Researcher: How does a minibinder cover a patch of hydrophobic side chains while also satisfying the charged groups around it? That is the problem on this surface of 6-pyruvoyltetrahydropterin synthase from Rhodotorula.

The target is: MQVDTDTQNPSFSVPPTAQNGSSTPAPPPAPSASTAVEDQAPLVTLTHKASVQAVHRLYSKALTEQQNAGRYGALAMGVHGHTYEFEVKFRGPLCKATGQVYGNGLLEDIMHMAIHEVLSSKHLDNDLSFFLSRPSTLENVCLFVWRNINVIMAPHPYDVCEVSVESEPCPKVGGRGMSRTRVTFSGEMIGVPSLPA

The starting binder is: MSENDDNIISPEEGFKFLLQGFKGVVKLLVRRGKKMTPEVIKEYKEEIREKAKEYMSPESANDPEYQKKFESAQDSYLKKEGLI

Modeller: The structures are computed, and every change in binding comes from how a structure prediction model rates that variant's interface, with nothing measured.

Researcher: What does I9->M do in the binder's N-terminal loop?

Modeller: I9 only grazes target R134 and R147. The predicted effect is positive, and this design becomes the parent sequence for the next mutation. Methionine rests against target F130, while binder N7, I8 and E13 gain hydrogen bonds to target R147, R134 and S133, respectively. Its flexible side chain may help the loop settle.

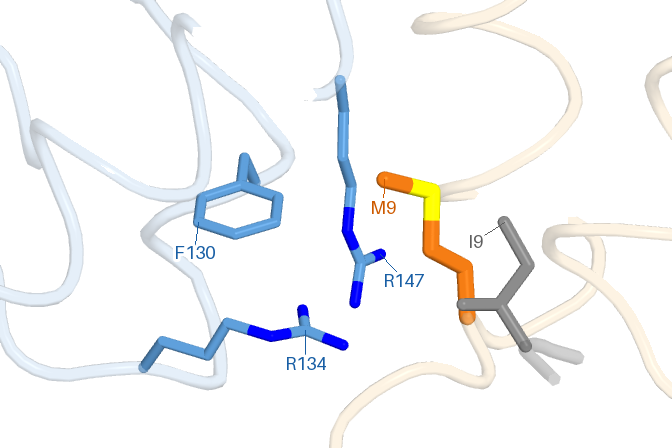
I9->M beside target F130, R134 and R147, with the old side chain gray, the new one orange and target residues blue. Throughout, dashed lines are the polar contacts of just the one model drawn; only those that persist from model to model count as bonds in the text.

Researcher: And F17->V, in helix 1?

Modeller: F17 sits against target F144, R147, N148 and V151. Predicted affinity decreases sharply, and no reliable pose emerges. Valine is probably too short to fill the space the ring occupies.

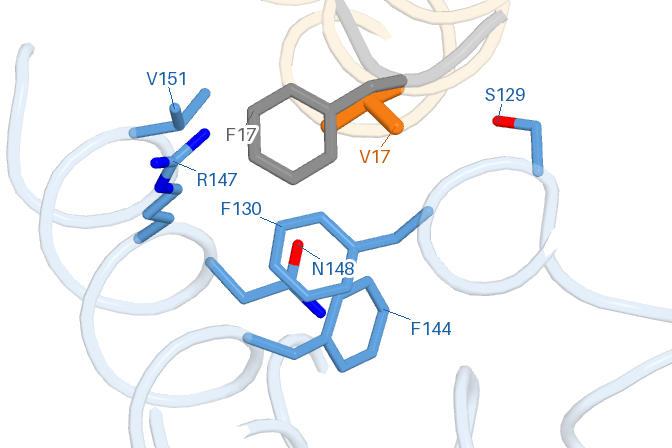
F17->V laid onto the parent's pose, near target F144, R147, N148 and V151.

Researcher: What about R32->V, further along that helix?

Modeller: R32 forms a salt bridge with target D109, contacts L106 and hydrogen-bonds to the N104 backbone. The mutation is predicted to destabilize the complex greatly. The binder's placement becomes uncertain, plausibly because valine offers neither the charge nor a side-chain donor.

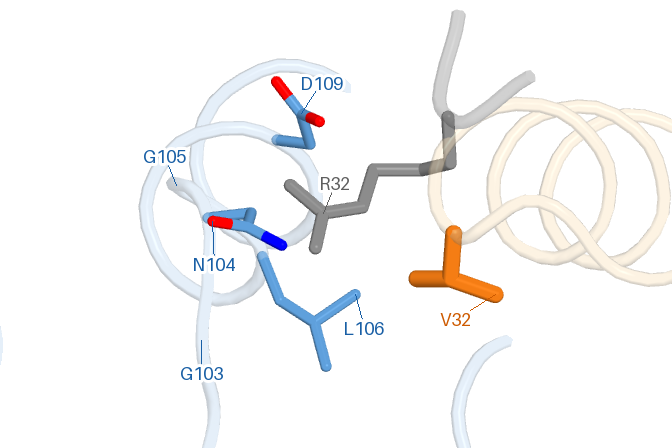
R32->V near target N104, L106 and D109.

Researcher: How does V25->K fare?

Modeller: V25, in helix 1, touches target I152 and P155. Predicted affinity increases, so K25 joins the parent sequence. Lysine keeps the I152 contact and hydrogen-bonds to the backbone of target I152 and A154. Its amine likely suits the carbonyls exposed where that target helix ends.

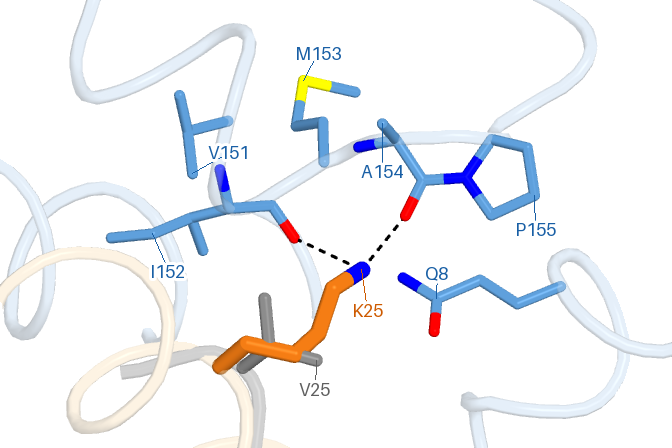
V25->K near target I152, A154 and P155.

Researcher: What happens with R32->K?

Modeller: The arginine still engages target N104, L106 and D109. The predicted effect is strongly negative. Lysine retains the salt bridge and backbone hydrogen bond but loses the packing against L106 and D109. Taken with the valine result, this suggests that arginine's broad, flat end matters beyond its charge.

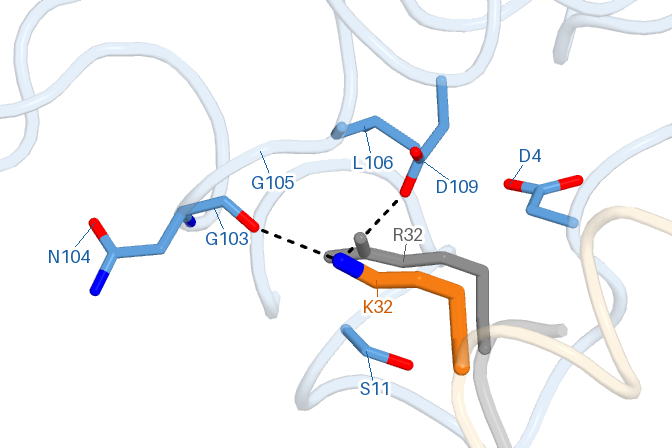
R32->K near target N104, G105, L106 and D109.

Researcher: And M9->Y, back in the loop?

Modeller: In this parent sequence, M9 lightly brushes target F130, R134 and R147. Predicted affinity decreases steeply. Tyrosine lies against F130 and R134, but binder N7 and I8 lose their hydrogen bonds to target R147 and R134. The rigid ring may gain its contacts by displacing the loop.

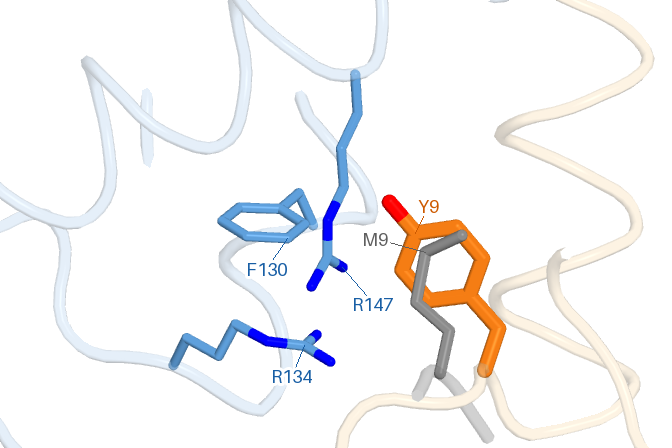
M9->Y near target F130, R134 and R147.

Researcher: What does E12->K do?

Modeller: E12, early in helix 1, scarcely reaches target L132. The mutation is predicted to destabilize the complex severely. Lysine actually makes closer contact with L132, so the contacts don't explain this. Repulsion from target R134 is one possibility.

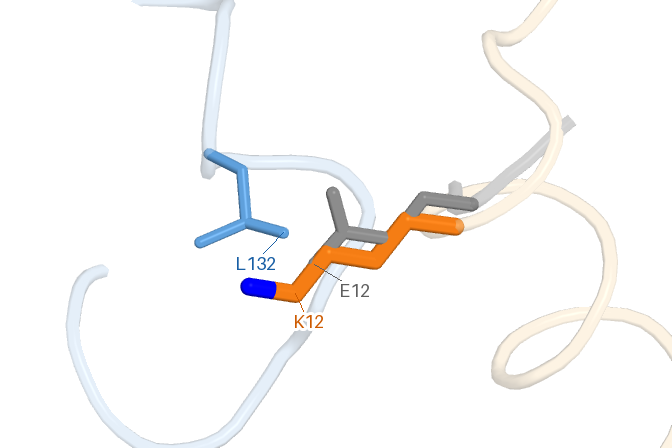
E12->K beside target L132.

Researcher: How about I8->L/E47->A?

Modeller: The I8 backbone hydrogen-bonds to target R134, and E47, in helix 2, leans on target A154 and P155. The pair is predicted to stabilize the complex, and both mutations carry forward. L8 keeps the backbone bond, A47 touches P155, and binder I48 now meets target V151. Removing a charge beside nonpolar residues may help, but neither mutation is assessed alone.

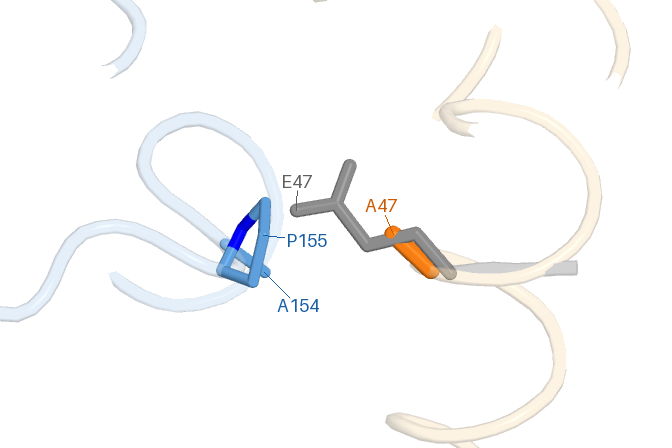
E47->A beside target A154 and P155.

Researcher: And E13->H/L28->F, both in helix 1?

Modeller: E13 pairs with target R134, hydrogen-bonds to S129 and S133, and touches L132. L28 lies against target D109 and I110. The predicted effect is strongly negative, leaving no dependable pose. A disrupted polar network, crowding by phenylalanine, or both could be responsible.

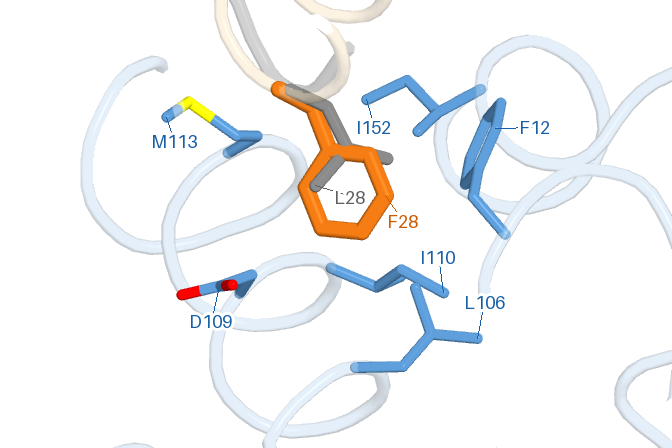
L28->F laid onto the parent's pose, near target L106, D109, I110 and M113.

Researcher: What about K51->L/Y55->Q in helix 2?

Modeller: K51 runs along target N150, V151 and A154, while Y55 covers target R147 and V151. Predicted affinity decreases greatly, and the binder cannot be placed with any certainty. Helix 2 may lose its fit around V151, though the two mutations' shares are unknown.

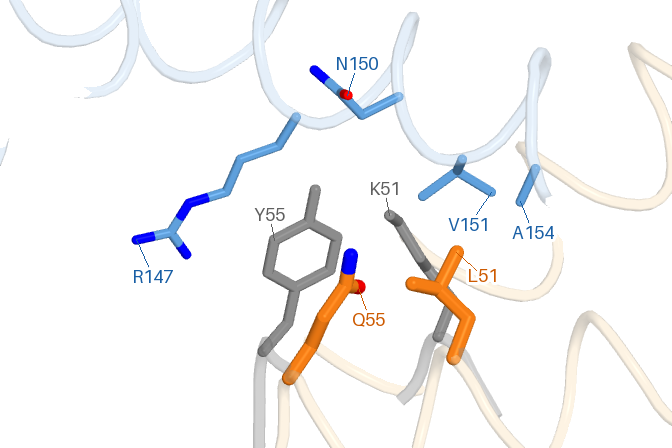
K51->L/Y55->Q laid onto the parent's pose, near target R147, N150, V151 and A154.

Researcher: How does R31->E fare?

Modeller: R31, in helix 1, makes a salt bridge with target D109. The reversal is predicted to destabilize the complex severely. There is no trustworthy pose to inspect, but glutamate would probably repel that aspartate.

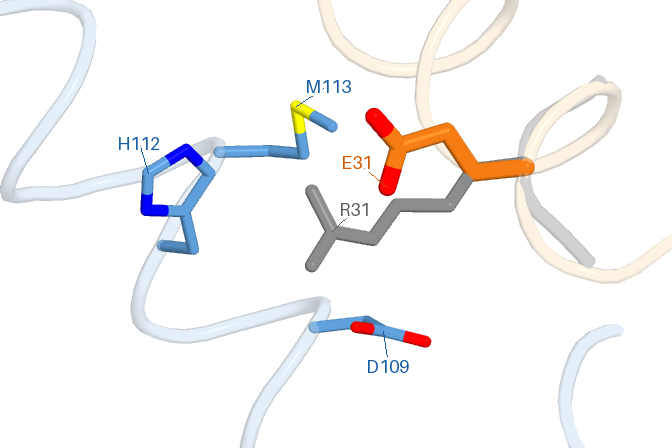
R31->E laid onto the parent's pose, near target D109, H112 and M113.

Researcher: What happens with E13->K/K25->M?

Modeller: E13 holds the target loop from S129 to R134, and K25 bonds to the backbone of target I152 and A154. The predicted effect is large and negative. K13 keeps only a hydrogen bond to S133, M25 trades the backbone bonds for contact with target I152 and P155, and binder L8 loses its bond to R134. Either lost polar anchor could account for it.

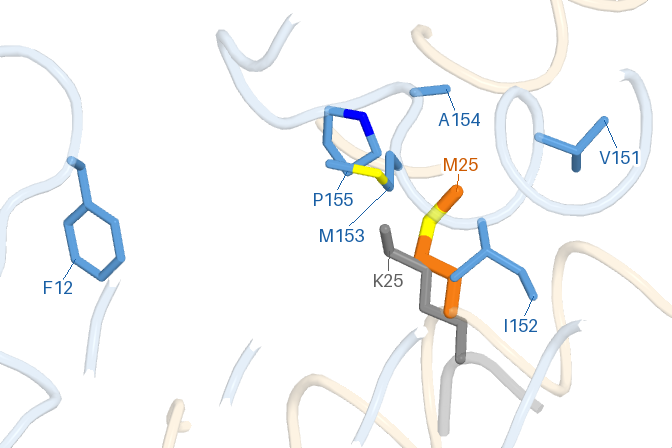
K25->M near target I152, A154 and P155.

Researcher: And G24->M/K34->T?

Modeller: G24, in helix 1, just skims target M113, as loop residue K34 does target T7. Predicted affinity decreases, though less drastically. M24 reaches target M113, A114, V118, N148 and I152, while T34 has no lasting partner. The binder shifts, separating its L8 from target R134 and its Q20 from target V118. Added bulk may wedge the helix aside, although T34 could contribute.

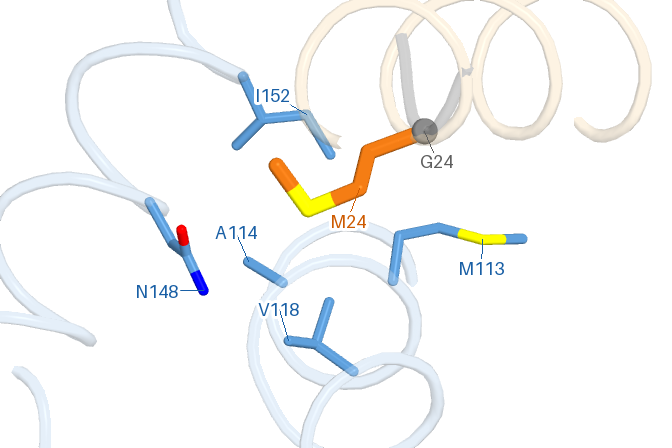
G24->M near target M113, A114, V118, N148 and I152.

Researcher: What does K34->G/Y55->E do?

Modeller: K34 hardly meets target T7, and Y55 rests on target R147 and V151. Predicted affinity increases, and both mutations enter the parent sequence. E55 forms a salt bridge with R147, while G34 makes no persistent contact. The pose shifts, bringing binder R31 against target H112 and taking binder I48 off V151. The charge pair or a more flexible loop might be the cause.

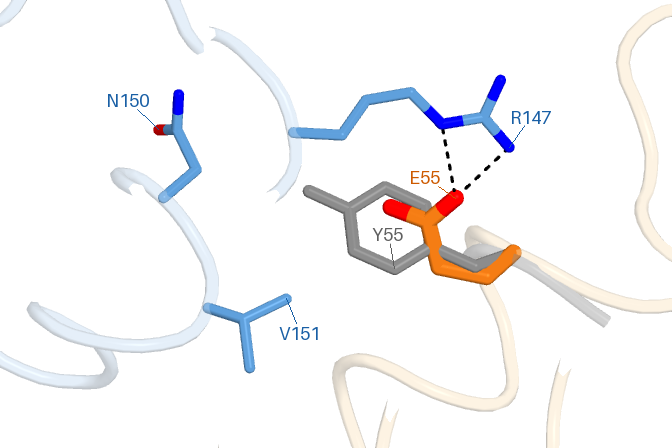
Y55->E near target R147, N150 and V151.

Researcher: And K27->N/E55->Y?

Modeller: K27, in helix 1, touches target M113 and pairs with E117, while E55 pairs with target R147. Predicted affinity is essentially unchanged, so the parent sequence stays. In a shifted pose, both salt bridges disappear, N27 only grazes M113, and Y55 again covers R147 and V151. The mutations may offset each other, or each may matter little.

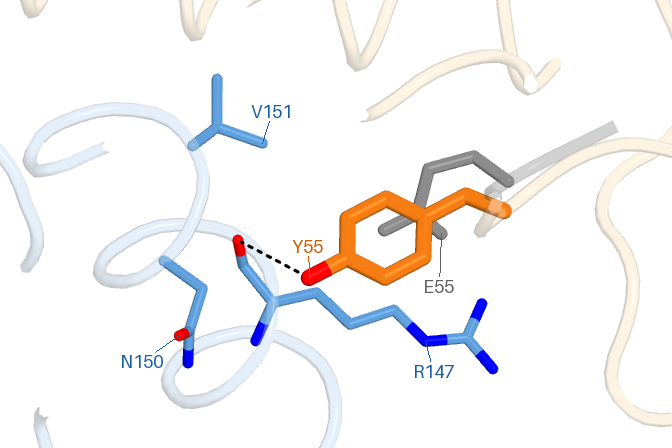
E55->Y near target R147, N150 and V151.

Researcher: Which design ranks highest overall?

Modeller: The one carrying I8->L/I9->M/V25->K/K34->G/E47->A/Y55->E, with a confidently modelled interface and predicted affinity far above the start.

Its sequence is: MSENDDNLMSPEEGFKFLLQGFKGKVKLLVRRGGKMTPEVIKEYKEAIREKAKEEMSPESANDPEYQKKFESAQDSYLKKEGLI

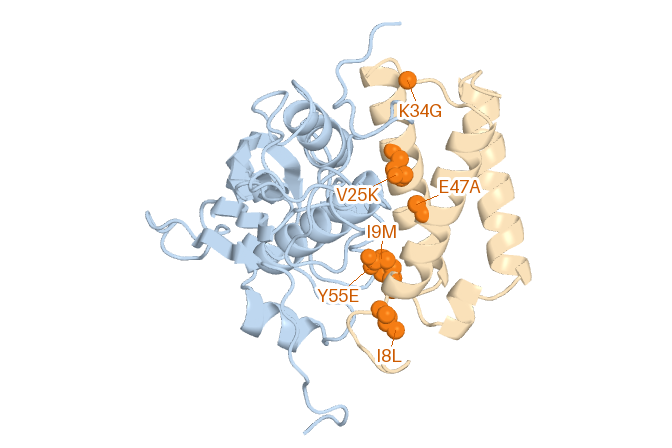
The whole final complex, with the target pale blue, the binder pale orange and side chains that differ from the start as orange spheres.

Researcher: So what does this target want from a binder?

Modeller: The predictions favor a hydrophobic centre held by polar anchors. Binder F17 supplies a large ring against target F144 and V151, with binder L28 against target I110 and M113. Arginines at 31 and 32 meet target D109, and lysine at 25 reaches the backbone of target I152 and A154. Glutamate at 13 complements target S133 and R134, although it is only varied in pairs. Flexible methionine at 9 fits target F130 while preserving the binder loop's hydrogen bonds. In helix 2, K51 lies across target V151, and either glutamate or tyrosine at 55 can engage target R147.

The predictions disfavor valine at 17, charge reversal at 12 or 31, and even lysine at 32. They also caution against a ring at 9, and possibly bulk at 24, where extra packing comes with lost backbone hydrogen bonds.